A methionine at the very start of the target chain is the most distinctive residue of this site, offering a flexible, greasy side chain on a loop. The target is the immunity protein Imm1 from Actinoplanes, or possibly one domain of it.

Target sequence: MGFSGTIVVARFEQPMAGLSEILDEQVFDNGWRCLWLDSDSPPKPQELVAATHAPALCAYVFDSDLADVEAGSPGGRSWHTYLHPQTAEELGAPALQQPLEEVVARIVDWAGEAGHVVDATVVAQALTAENVFVEETLLNLMKVLGISSD

Starting design, a helical minibinder of 89 residues: NDDDTLADRIERTAEANKRRVLRRRSFRAIRKLRVMKEDFDEETKEDIEELIEVYEELLEDGMKNEELYEEAAEEFGKYYKEWRRIQRQ

The structures here are computed, so every effect on binding is a prediction rather than a measurement. Each trial changes the binder and is compared with the working design, the best version up to that point.

## Trial 1: Thr13

Is T13N predicted to make the binder–target association less stable?

Result: No, predicted stability is about the same. Thr13, in the binder's first helix, rests against target Leu91 and Gly92. Asparagine keeps both contacts and adds a hydrogen bond to the Leu91 backbone, which may only repay the cost of taking its amide out of water. Threonine stays.

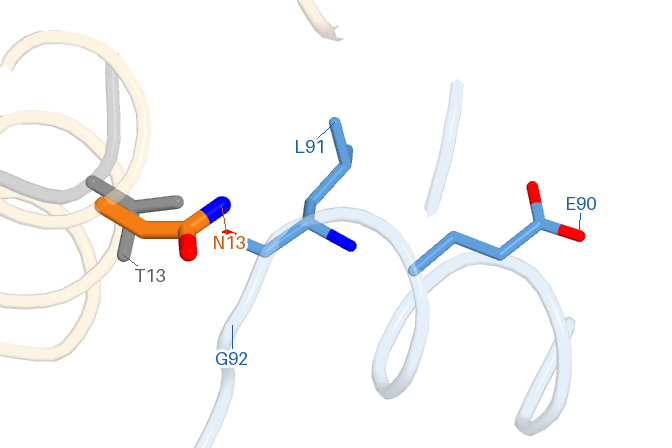
T13N beside target Glu90, Leu91 and Gly92, with the old side chain gray, the new one orange and target residues blue. These views use one predicted model apiece and draw its polar contacts as dashes; the discussion ignores those that don't recur across predictions.

## Trial 2: Tyr80

Would the Y80R variant be expected to lose grip on the target?

Result: Yes, its predicted grip loosens sharply. In the binder's fourth helix, Tyr80 lies against target Gly2, Phe3 and Phe133 and hydrogen-bonds to Glu135. Arginine forms a salt bridge with Glu135 and a hydrogen bond to Ser64, but loses Phe3, while binder Lys32 lets go of the target's Met1 backbone. The new polar contacts apparently cannot replace a ring among aromatic neighbors, and tyrosine stays.

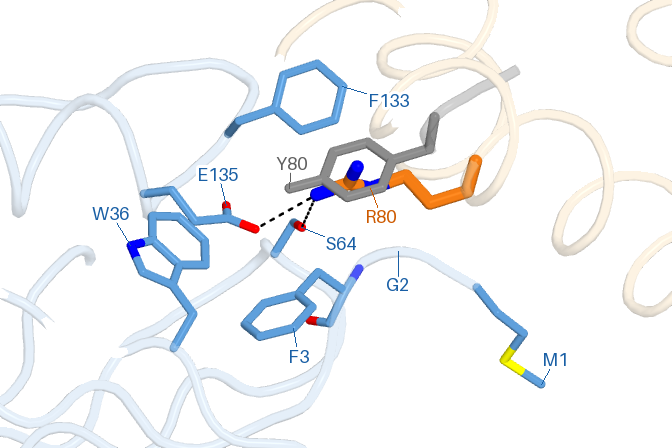
Y80R with target Met1, Gly2, Phe3, Trp36, Ser64, Phe133 and Glu135.

## Trial 3: Tyr55

Does Y55W reduce the binder's predicted affinity?

Result: No, it raises it in the model. Both residues reach from the binder's third helix to target Met1. Methionine packs well against aromatic faces, and the broader tryptophan ring probably covers it better. Although binder Arg25 slips off target Phe62, Y55W joins the working design.

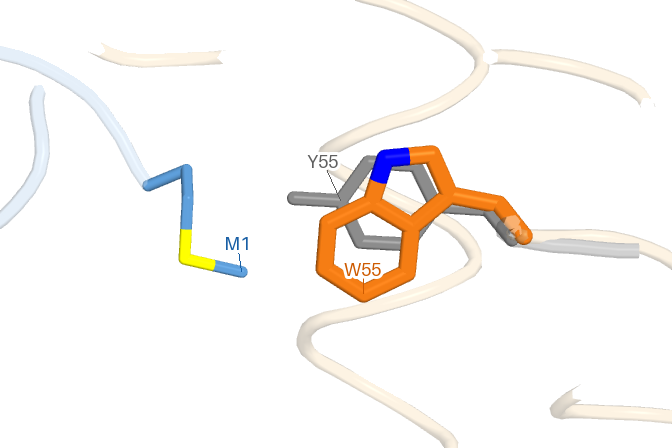
Y55W next to target Met1.

## Trial 4: Arg25

What consequence does R25N have for modeled binding?

Result: Predicted binding becomes much weaker. Arg25, in the binder's second helix, now only grazes target Met1, Phe62 and Asp63, and asparagine grazes just Met1. Binder Leu6, Ala7 and Arg9 also lose contacts with target Asp68, Tyr60 and Pro94, respectively. Arginine's reach and charge near Asp63 may help seat the whole binder. It is retained.

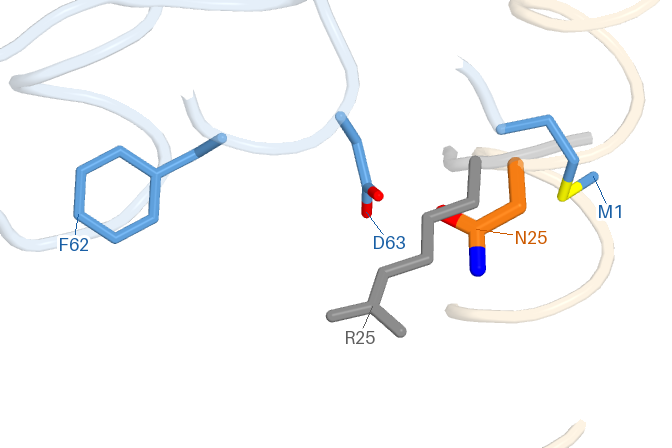
R25N with target Met1, Phe62 and Asp63.

## Trial 5: Asp2

Would D2P be expected to strengthen the binder's grip?

Result: Yes, it strengthens predicted binding. Neither residue, in the binder's opening loop, makes lasting contact with the target. Further along, binder Ala7 gains target Asp40, and Thr13 packs against Leu91 and hydrogen-bonds to its backbone. Proline may steady the start of the first helix, or removing a negative charge may suit this acidic target. D2P is carried forward.

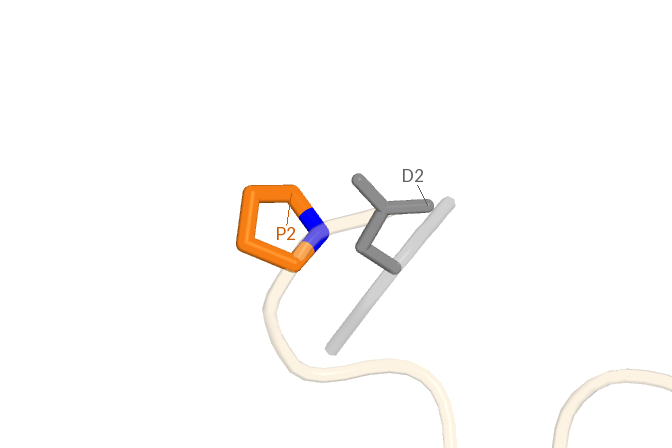
D2P, with no target residue close enough to draw.

## Trial 6: Gly77

Does G77D make the modeled complex less stable?

Result: No, the association is predicted to become more stable. Glycine, in the binder's fourth helix, has no steady target contact, while aspartate just brushes target Met1 and Gly2. Its negative charge may suit the backbone NH groups and positive amino terminus there, and replacing glycine could also firm up the helix. G77D is kept.

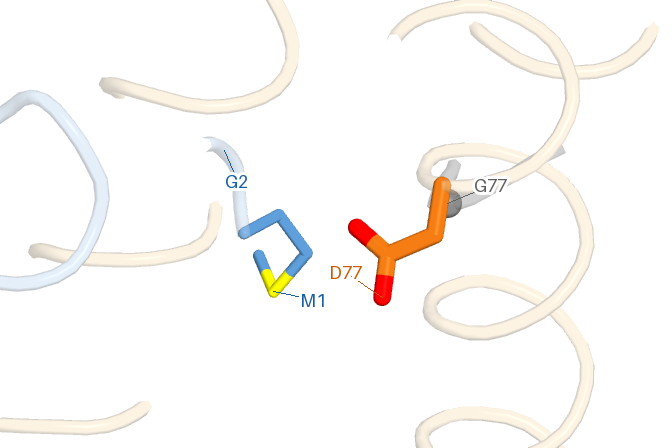
G77D near target Met1 and Gly2.

## Trial 7: Thr13 again

If T13N were made in the current working design, would its modeled grip loosen?

Result: Yes, it is predicted to loosen. Binder Thr13 now hydrogen-bonds to the target's Leu91 backbone itself, so asparagine has less to offer. It adds a bond to the Glu90 backbone and contact with Gly92, but binder Arg25 loses a salt bridge to target Asp63. The same change can evidently fare differently as its surroundings shift. Threonine remains.

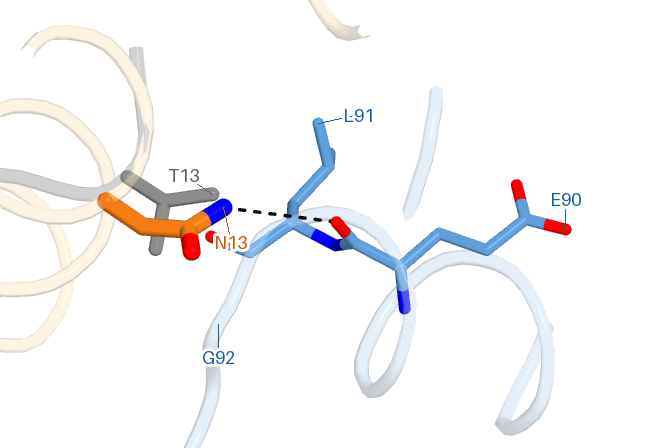
T13N in the updated design, with target Glu90, Leu91 and Gly92.

## Trial 8: Arg31

Does R31K lower the computed affinity?

Result: No, it leaves the prediction about as it is. Arginine and lysine both skim target Val132 from the binder's second helix. Both are long and positively charged, which seems sufficient at this edge of the interface. The working design keeps arginine.

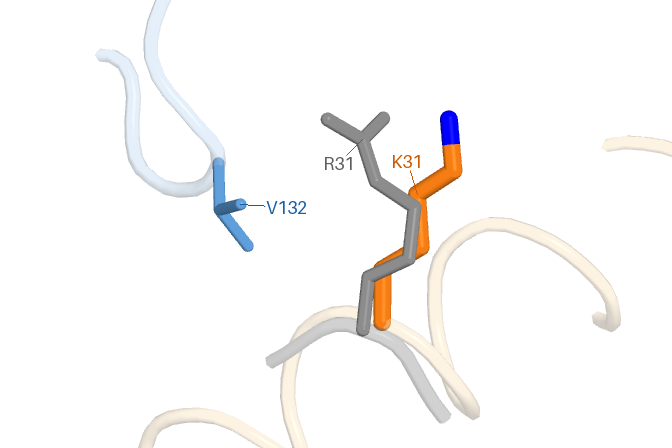
R31K beside target Val132.

## Trial 9: Arg31 again

What does R31H do to predicted binding?

Result: Binding becomes much weaker in the model. Histidine skims target Val132 too, so the local contact explains little. Binder Asp77 gains a hydrogen bond to the target's Gly2 backbone, but Thr13 loses its bond to target Leu91 and Arg25 its salt bridge to Asp63. Since lysine is tolerated, histidine may be too short or too weakly charged. The change is dropped.

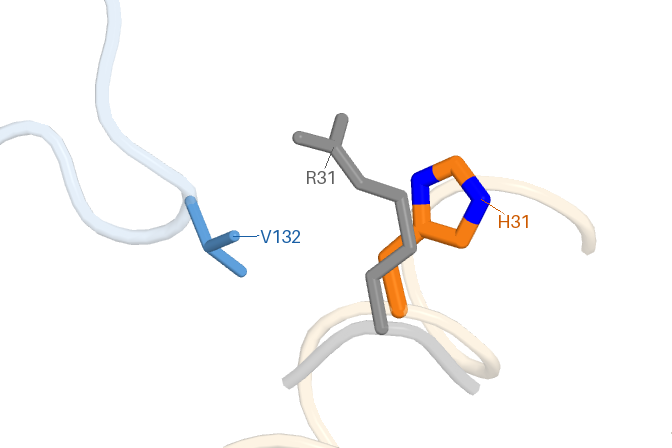
R31H beside target Val132.

## Trial 10: Lys32

Would K32A tighten the modeled grip?

Result: No, predicted binding stays roughly where it was. From the binder's second helix, Lys32 hydrogen-bonds to the backbones of target Met1 and Asp63, pairs with Asp65 and lies against Val132 and Phe133. Alanine keeps only Phe133, and binder Arg28 loses its salt bridge to target Glu90.

Meanwhile, binder Leu6 and Ala7 move from target Tyr60 to Phe62, and Ile10 gains Leu66. This repacking may offset the losses. Lysine stays.

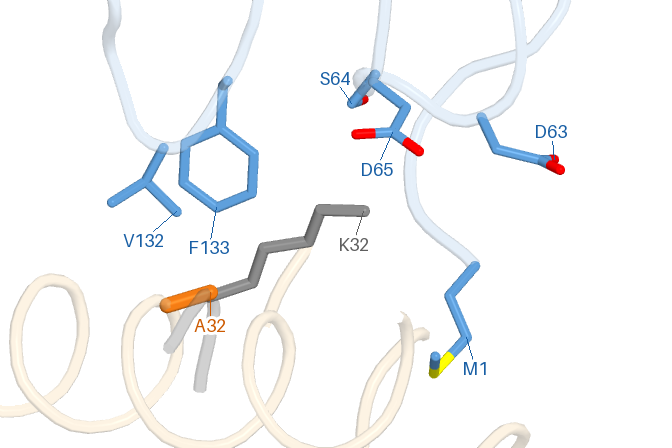
K32A with target Met1, Asp63, Ser64, Asp65, Val132 and Phe133.

## Trial 11: Tyr69

Is Y69Q expected to destabilize the association?

Result: No, computed stability is about the same. Tyr69, in the binder's fourth helix, touches target Met1, whereas glutamine has no lasting target contact. Binder Trp55, Ala73 and Phe76 may cover the methionine well enough without it. The change is not adopted.

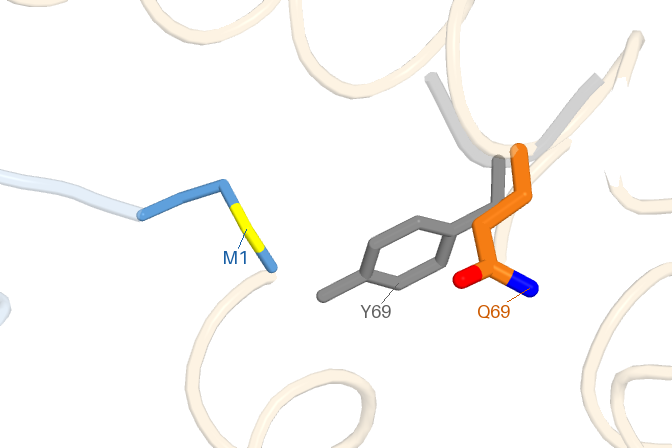
Y69Q near target Met1.

## Trial 12: Phe76

Would the F76Y variant lose grip in the model?

Result: Yes, its predicted grip loosens. Phe76, in the binder's fourth helix, presses against target Met1. Tyrosine keeps that contact and adds Gly2, but its hydroxyl finds no hydrogen bond on the target. Burying an unpaired polar group is a plausible cost. Phenylalanine stays.

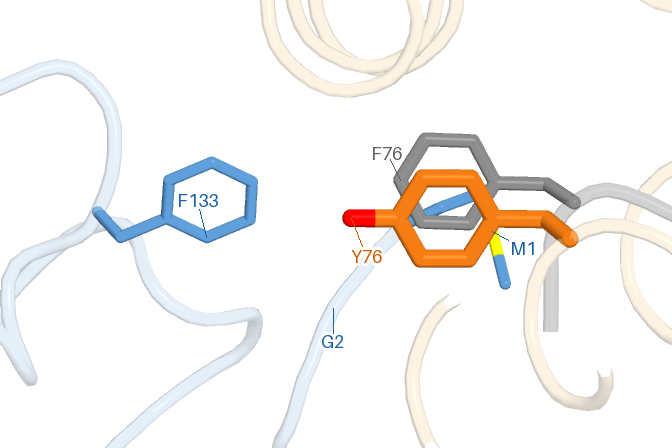
F76Y with target Met1, Gly2 and Phe133.

## Trial 13: Asp77

Does D77K reduce the expected affinity?

Result: Yes, predicted affinity falls steeply. Lysine gives up aspartate's light contact with target Met1 and Gly2. Binder Lys32 gains packing against Met1, but Arg25 loses its salt bridge to target Asp63. Together with the gain from G77D, this suggests that the target's amino terminus prefers a negative neighbor to a positive one. Aspartate remains.

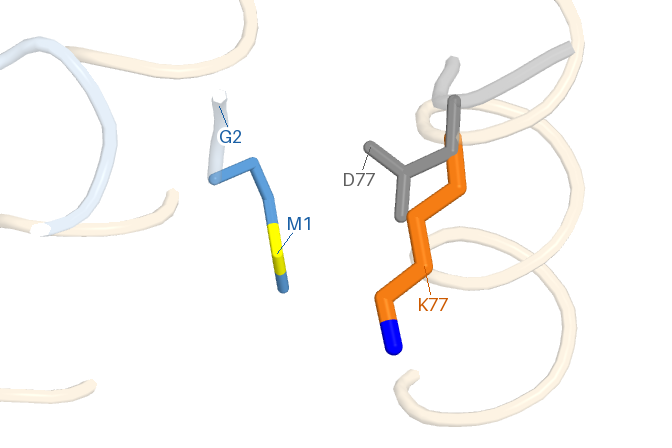
D77K near target Met1 and Gly2.

## Trial 14: Glu75

What consequence does E75L have for computed binding?

Result: Predicted binding becomes weaker. Neither side chain, in the binder's fourth helix, steadily touches the target, yet distant binder Leu6 loses target Tyr60, Asp68 and Ala93. The contacts do not explain how the effect travels that far. Glutamate is kept.

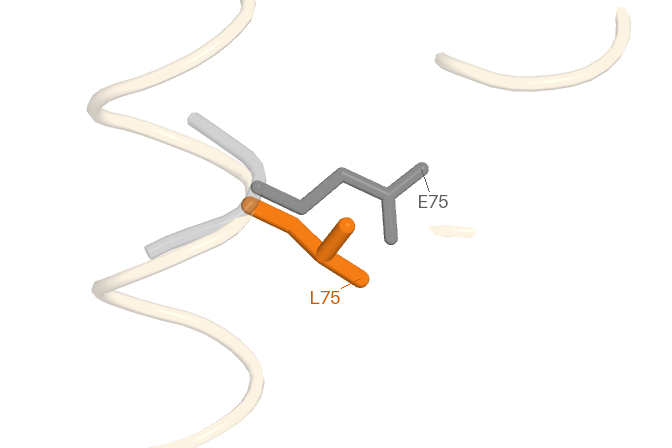
E75L, with no target residue near enough to show.

## Trial 15: Val35 and Trp83

Would V35L+W83L be predicted to strengthen the grip?

Result: No, it greatly weakens the modeled grip. In the binder's second helix, Leu35 touches target Val132 and Phe133 just as valine does. In the fourth, Leu83 loses tryptophan's contact with Phe133, though binder Asp77 gains a hydrogen bond to the target's Gly2 backbone. The missing ring is a plausible cause, but neither change is tested alone. Both are discarded.

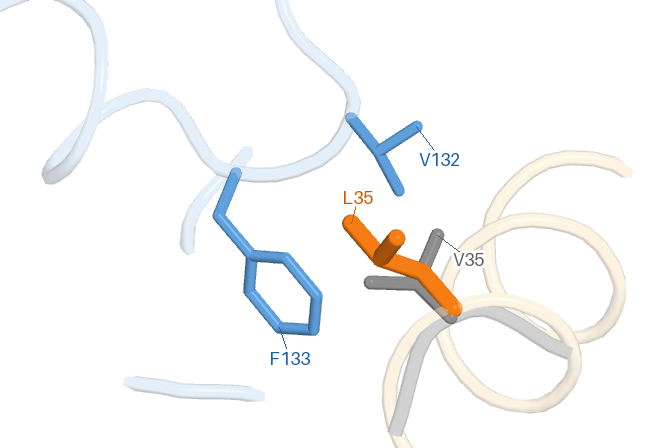
V35L with target Val132 and Phe133.

## Trial 16: Arg31 and Lys32

Does R31K+K32A make the predicted complex less stable?

Result: No, modeled stability is about the same, as with each change alone. Binder Lys31 settles against target Val132, while Ala32 again keeps only Phe133. Binder Leu6 and Ala7 leave target Tyr60, but Leu6 gains Phe62 and Tyr82, and Ile10 gains Leu66. The salt bridge from binder Arg25 to target Asp63 also disappears, so its loss need not always be costly. Neither change is kept.

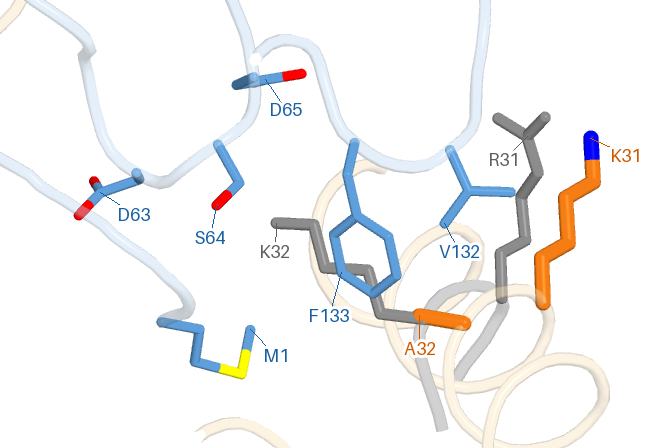
R31K+K32A with target Met1, Asp63, Ser64, Asp65, Val132 and Phe133.

## Trial 17: Tyr69 and Arg88

Would the Y69F+R88K variant be expected to lose grip?

Result: No, its predicted grip tightens. Both changes lie in the binder's fourth helix and preserve their contacts: Phe69 with target Met1, and Lys88 with Asp24, salt bridge included. Binder Asp77 gains a hydrogen bond to the Gly2 backbone, though that bond also appears in much poorer variants. The contacts leave the gain unexplained, and neither change can be credited alone. Both are carried forward.

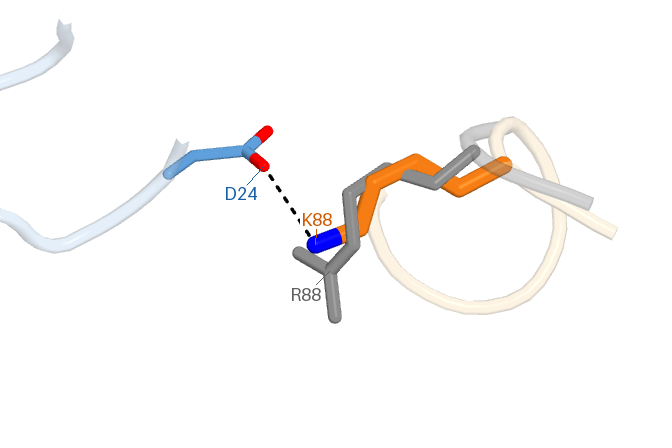
R88K beside target Asp24.

## What the target wants

The best design combines D2P+Y55W+Y69F+G77D+R88K. It is predicted to bind far better than the starting design, with a confidently modeled interface.

Final sequence: NPDDTLADRIERTAEANKRRVLRRRSFRAIRKLRVMKEDFDEETKEDIEELIEVWEELLEDGMKNEELFEEAAEEFDKYYKEWRRIQKQ

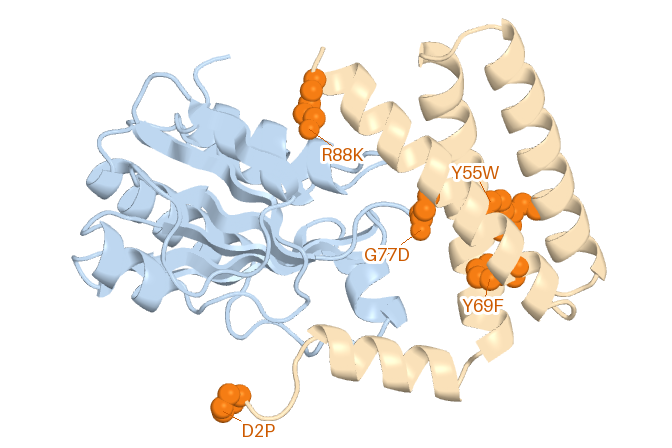
The whole final complex, target pale blue and binder pale orange, with side chains that differ from the start as orange spheres.

The predictions favor a nonpolar, largely aromatic cradle for target Met1, built from binder Trp55, Phe69, Ala73 and Phe76, with acidic Asp77 beside the target's amino terminus. Target Phe133 anchors a neighboring patch, covered by binder Val35, Met36, Tyr80 and Trp83, where Tyr80 also hydrogen-bonds to Glu135.

Around these patches, the models favor long, positive side chains. Binder Arg24 and Arg28 meet target Glu90, Arg25 meets Asp63, Lys88 meets Asp24, and position 31 accepts arginine or lysine. Binder Lys32 pairs with Asp65 but appears replaceable. In the first helix, binder Leu6, Ala7 and Ile10 cover target Tyr60 and Phe62, while Thr13 holds the Leu91 backbone. Away from the interface, Pro2 and Glu75 are preferred on the binder.

The predictions argue against asparagine at binder position 25, histidine at 31, a hydroxyl at 76, positive charge at 77 or 80, and leucine at 35 and 83 together. They favor matching each patch's chemistry over simply adding hydrogen bonds or salt bridges.